Side-chain recognition between a minibinder and a phage protein

A tyrosine, with its broad aromatic ring, stood at the start of a short, acid-rich helix in the target, a phage protein. This helix and the nearby loops formed the site for a 67-residue helical minibinder, whose variants were compared one mutation at a time. All structures and binding outcomes described here were computed, and none was measured.

The target sequence, possibly a single domain of the protein: MAERFRKKPVVIEARQTGVNYDIDCEILAWSGGKLRHPDETEPNELFVIPTLEGQMVVSIGDWVIQGVKGEFYPCKPDIFEQTYEKEN

The starting binder sequence: SVQELVERADEMPSDEEARRLLFELVAADPAEFVRAATRAIRSGRISSSFRDRLRRFVRVLTALLAA

The binder faced the tyrosine, target Y21, with its second and fourth helices. Each round made one mutation in the parent sequence, meaning the best design up to that point.

In the first round, A27->S in the binder's second helix was predicted to be deleterious. The alanine had rested against target P38, and the serine variant could not be placed reliably on the target. A hydroxyl may have been a poor match for the nonpolar proline ring, and alanine was retained.

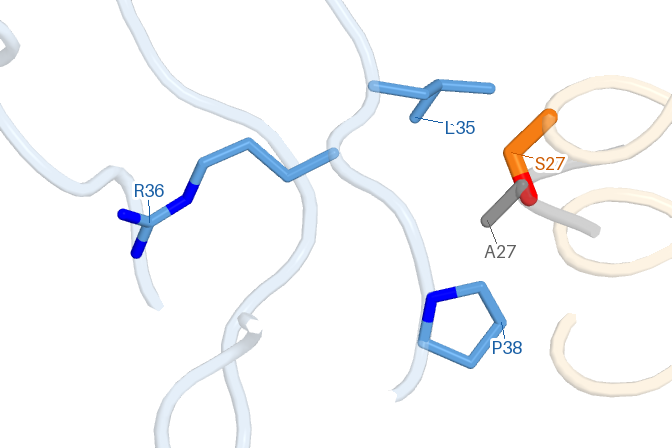
A27->S near target L35, R36 and P38, with the old side chain in gray, the new one in orange and target residues in blue. Dashes in these pictures mark polar contacts in a single prediction; only those that persist from model to model count as bonds in the text.

Predicted affinity was lower with D15->V, near the start of the same helix. Binder D15 had lain against target N20, whereas the valine variant had no well-defined binding mode. A branched hydrocarbon probably suited this polar edge of the site less well, and the parent sequence stood.

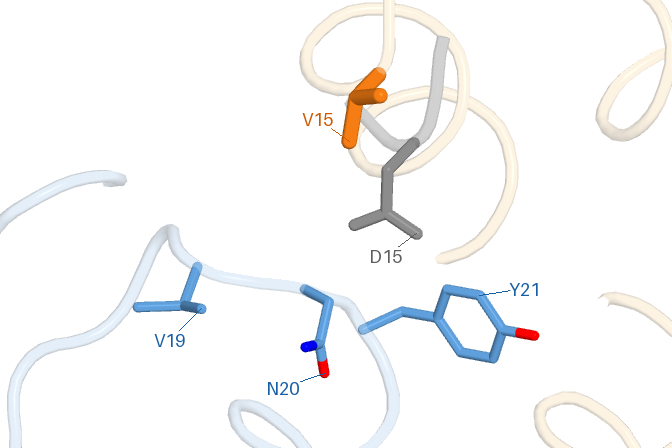
D15->V beside target V19, N20 and Y21.

R53->M, in the binder's fourth helix, was expected to hurt and was set aside. The arginine had packed against target Y21 and formed a salt bridge with target D22. Methionine offered a long nonpolar chain but no charge to pair with the aspartate, a plausible reason why the modelled complex became uncertain.

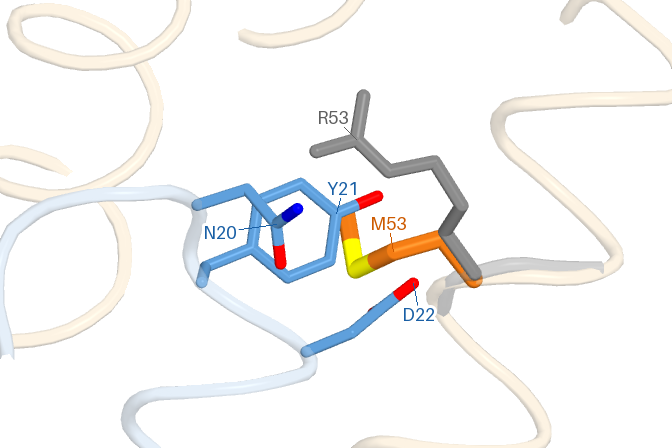
R53->M laid onto the parent's pose, with target N20, Y21 and D22.

With V60->A, further along the fourth helix, the binder was predicted to bind far better. Valine had touched target C25, while the smaller alanine met both C25 and E26. Elsewhere, binder D15 gained contact with target Y21, and binder L64 with target A29. A smaller side chain that brings new contacts suggests that the larger one had been holding the surfaces apart, and alanine also favors a helix more than valine does. This variant became the parent sequence.

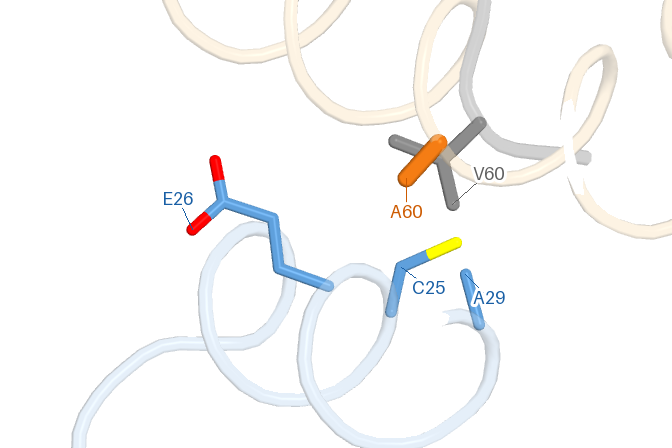
V60->A facing target C25, E26 and A29.

The binder mutation D15->E was predicted to be beneficial and was carried forward. The aspartate had contacted target Y21 and formed a hydrogen bond to its backbone. Glutamate kept both interactions and also reached target V19 and N20, while binder R19 regained a salt bridge to target D24 seen in the starting design. The extra methylene group apparently improved the fit enough to offset bringing a negative charge close to target D22.

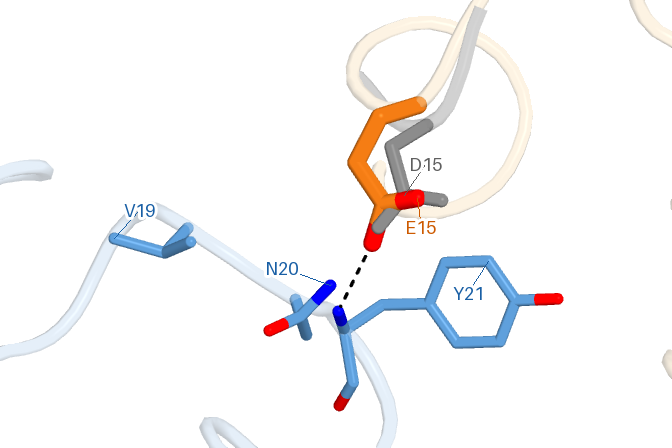
D15->E alongside target V19, N20 and Y21.

R19->G, in the binder's second helix, gave a much lower predicted affinity and was not kept. The arginine had lain against target Y21 and L46 while pairing with target D24. Glycine removed the whole side chain, and no dependable arrangement of the complex emerged. Lost packing, lost charge and a more flexible helix could all have contributed.

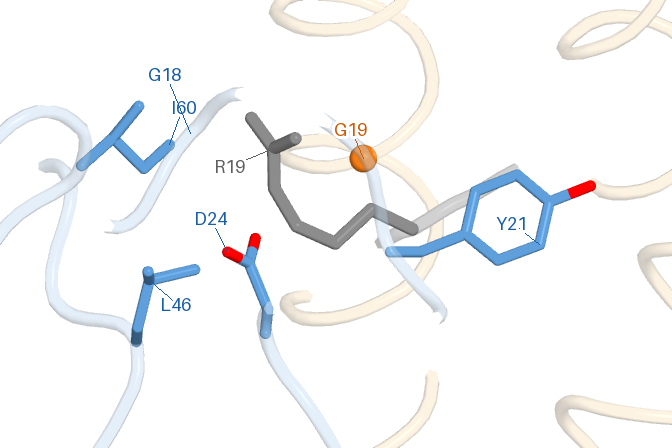
R19->G among target G18, Y21, D24, L46 and I60.

In the binder's fourth helix, F57->I was predicted to be strongly deleterious, so phenylalanine stayed. Its ring had contacted target Y21 and C25, whereas isoleucine touched target D22 and C25, and the binder shifted on the site. Binder R20 gained a hydrogen bond to the backbone of target R36, and binder F23 and V26 met target L28. However, binder E15 lost its contacts with target V19 and N20 and its hydrogen bond to the Y21 backbone. The new interactions seemed a poor exchange for those around the tyrosine.

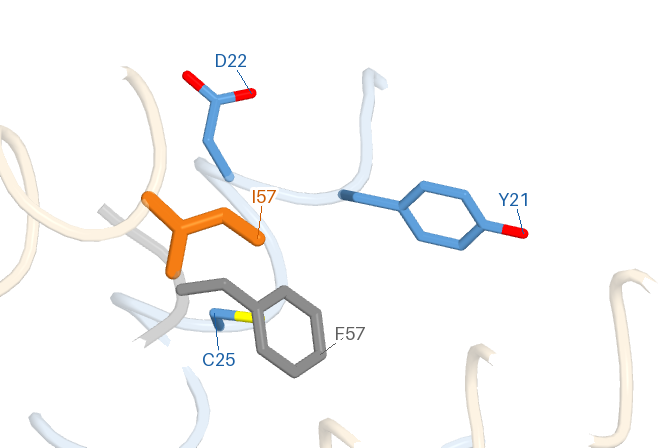
F57->I with target Y21, D22 and C25.

The next round, V26->M in the binder's second helix, was predicted to be neutral. Methionine preserved the valine's contact with target L35 and extended to target C25, while binder E15 lost touch with target V19. The gain and loss may have balanced, and the parent sequence kept its valine.

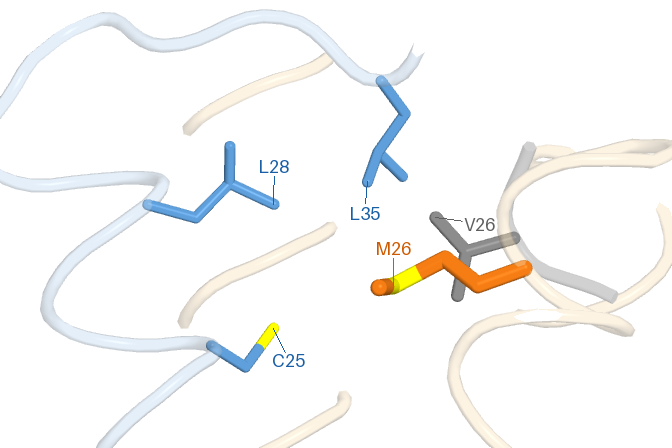
V26->M near target C25, L28 and L35.

Predicted affinity was higher with the binder mutation F57->M, which entered the parent sequence. Methionine held the ring's contacts with target Y21 and C25 and added target D22. Binder F23 also came against target Y21, although binder E15 let go of target V19 and binder R19 of target L46. A flexible, unbranched chain could presumably adapt to this space and still reach the tyrosine, as the shorter, branched isoleucine had not.

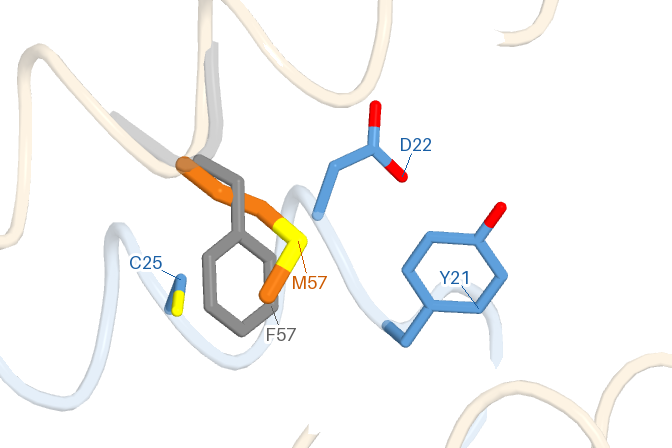
F57->M beside target Y21, D22 and C25.

F23->D, in the binder's second helix, was expected to hurt greatly and was discarded. The phenylalanine had spanned target Y21, D24, C25, L35 and L46, and without it the binder's position was unresolved. Aspartate would leave much of this largely nonpolar patch uncovered and put a negative charge near target D24, either of which could account for the result.

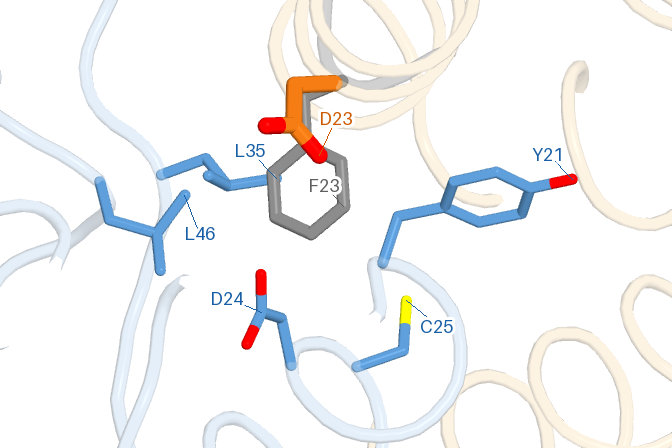
F23->D superimposed on the parent's pose, with target Y21, D24, C25, L35 and L46.

The binder carrying V26->W was predicted to bind far worse, leaving the parent sequence unchanged. Valine had sat against target L35, and the tryptophan variant found no convincing fit. Since methionine had been tolerated here, the likely difficulty was the width and rigidity of the indole ring.

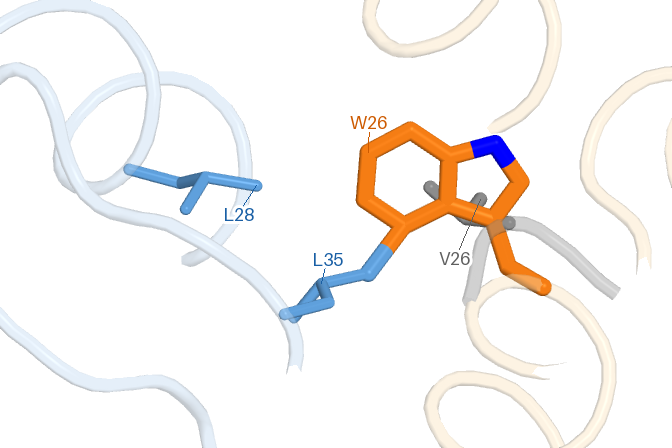
V26->W next to target L28 and L35.

E15->W in the binder sharply lowered predicted affinity, and glutamate remained. It had contacted target N20 and Y21 and hydrogen-bonded to the Y21 backbone, while the tryptophan variant gave no reliable complex. Like valine earlier, tryptophan lacked a side-chain oxygen to accept such a bond, which may have mattered more than relief from the like charge of target D22.

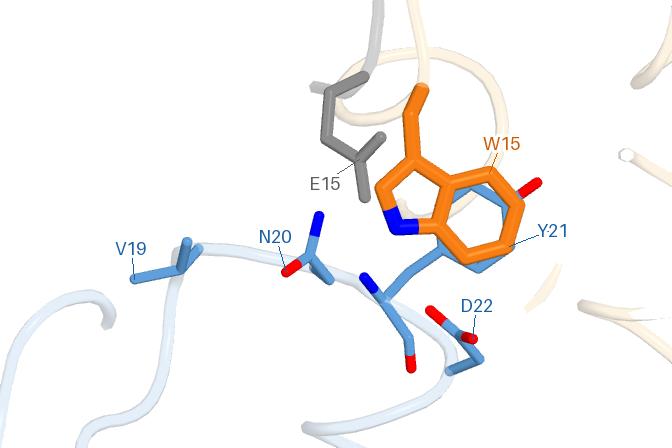
E15->W laid onto the parent's pose, with target V19, N20, Y21 and D22.

Near the end of the binder's fourth helix, L64->E was predicted to be highly deleterious and was not adopted. Leucine had covered target L28 and A29. With the binder displaced, glutamate instead formed a salt bridge to target R15 and lay against target W30 and the like-charged E26. Binder R19 and R20 gained hydrogen bonds to the backbones of target L46 and R36, respectively, but binder E15 lost target N20 and its bond to the Y21 backbone. The new charge pair apparently could not repay the loss of nonpolar packing and of the original alignment.

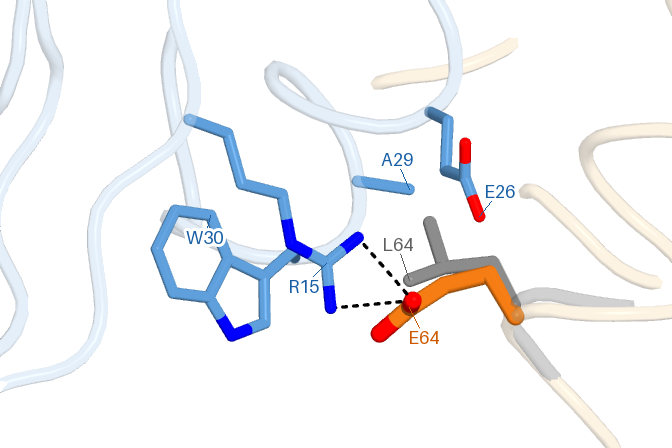
L64->E with the old binder laid onto the new pose, showing target R15, E26, A29 and W30.

P13->L, in the loop before the binder's second helix, left predicted affinity about the same. Neither proline nor leucine made a persistent contact with the target, consistent with a position outside the interface. The parent sequence retained proline.

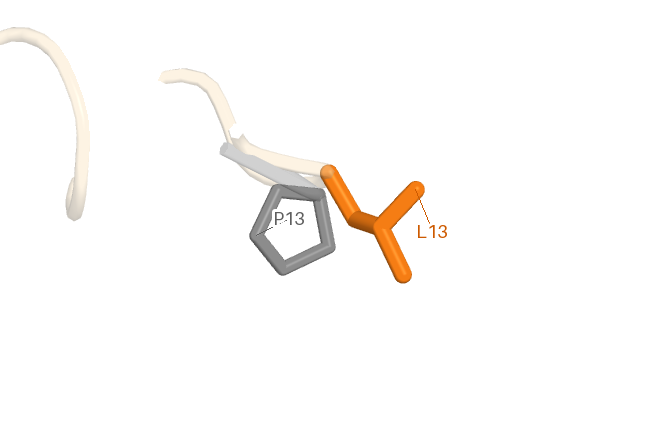
P13->L, with no target residue close enough to be drawn.

The binder mutation A60->L was expected to hurt severely and was rejected. Alanine had fitted against target C25 and E26, whereas the leucine variant could not be positioned with any certainty. As with valine, the added bulk probably obstructed the close approach of the binder and target helices.

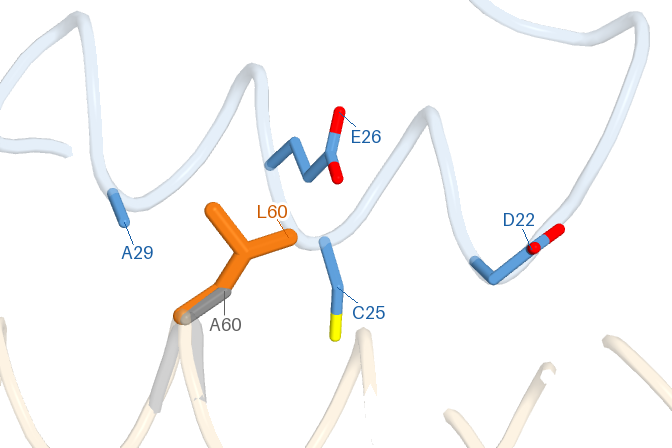
A60->L superimposed on the parent's pose, with target D22, C25, E26 and A29.

R53->M was then made again, in a binder that now carried E15, M57 and A60, and predicted affinity was far lower. The arginine had still been touching target Y21 and pairing with target D22, and the methionine variant again lacked a clear binding mode. The intervening mutations did not seem to have made that charge dispensable, and arginine was kept.

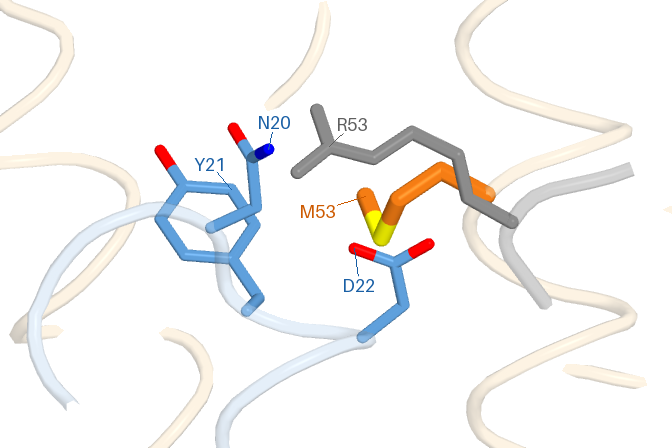
R53->M in the later parent sequence, near target N20, Y21 and D22.

One helical turn along the binder, R56->D was predicted to be very deleterious and was dropped. The arginine had formed salt bridges with target D22 and E26, and the aspartate variant yielded no trustworthy placement. Reversing the charge most likely turned attraction to this acidic face into repulsion.

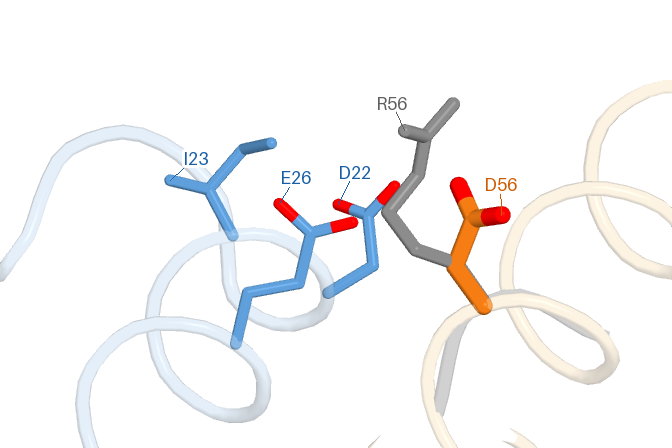
R56->D laid onto the parent's pose, with target D22, I23 and E26.

With R53->G, the binder was predicted to bind much worse, and the parent sequence stood. Glycine only grazed target D22, giving up both the arginine's salt bridge to that residue and its packing against target Y21. Binder E15 was no longer near the like charge of target D22, but any relief appeared insufficient. Together with the methionine results, this pointed to the value of the charge pair, though glycine may also have loosened the helix.

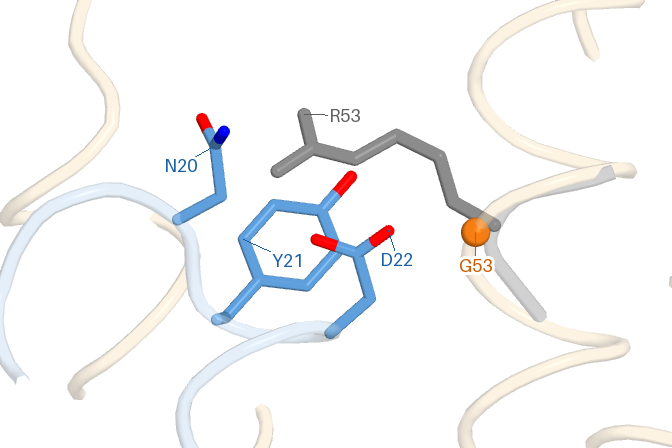
R53->G beside target N20, Y21 and D22.

A60->M in the binder gave a far lower predicted affinity and was not carried forward. The alanine's fit against target C25 and E26 gave way to a poorly defined complex. Even a flexible, unbranched chain seemed too large here, in keeping with the advantage of alanine over valine and leucine.

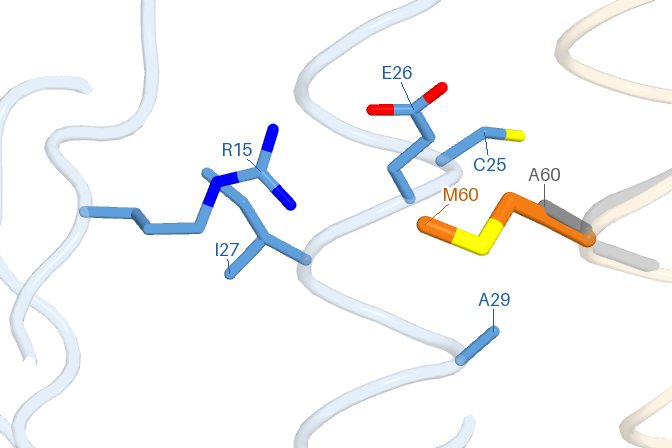
A60->M overlaid on the parent's pose, with target R15, C25, E26, I27 and A29.

The best design overall combined V60->A, D15->E and F57->M. It was predicted to bind far better than the starting sequence, and its interface was modelled with confidence.

The final binder sequence: SVQELVERADEMPSEEEARRLLFELVAADPAEFVRAATRAIRSGRISSSFRDRLRRMVRALTALLAA

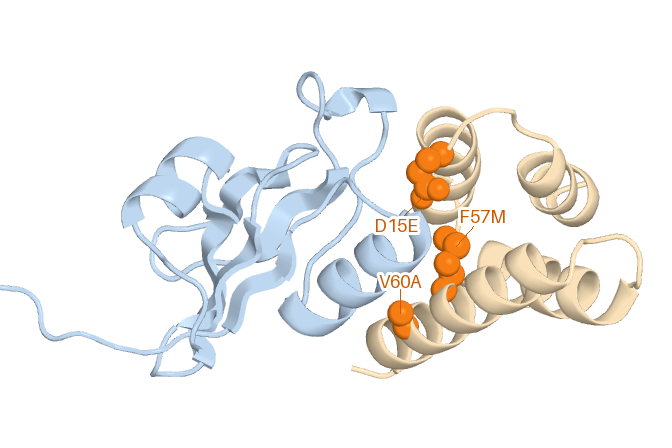
The whole final complex, with the target in pale blue, the binder in pale orange and the side chains that differ from the start as orange spheres.

The predictions favored a binder that surrounded target Y21, as binder E15, A18, R19, L22, F23, F50, R53 and M57 did in the final model. Among the side chains compared, they preferred glutamate at binder position 15 to reach the tyrosine's backbone, arginine at 19 to lie alongside it, phenylalanine at 23 to cover the adjoining nonpolar patch, and methionine at 57 to span target Y21, D22 and C25. The acidic face formed by target D22 and E26 was best met by binder R53 and R56. Binder position 60 called for a side chain as small as alanine, and 64 for a nonpolar one such as leucine against target L28 and A29. Near target L35, valine or methionine served at binder position 26, and alanine at 27.

The changes to avoid in the binder, by the same predictions, were added bulk at 60, tryptophan at 26, serine at 27, isoleucine at 57, hydrophobic residues at 15, acids at 23, 56 or 64, and loss of the arginine at 19 or 53. New contacts elsewhere were not expected to help when they came at the cost of the fit around the target's tyrosine.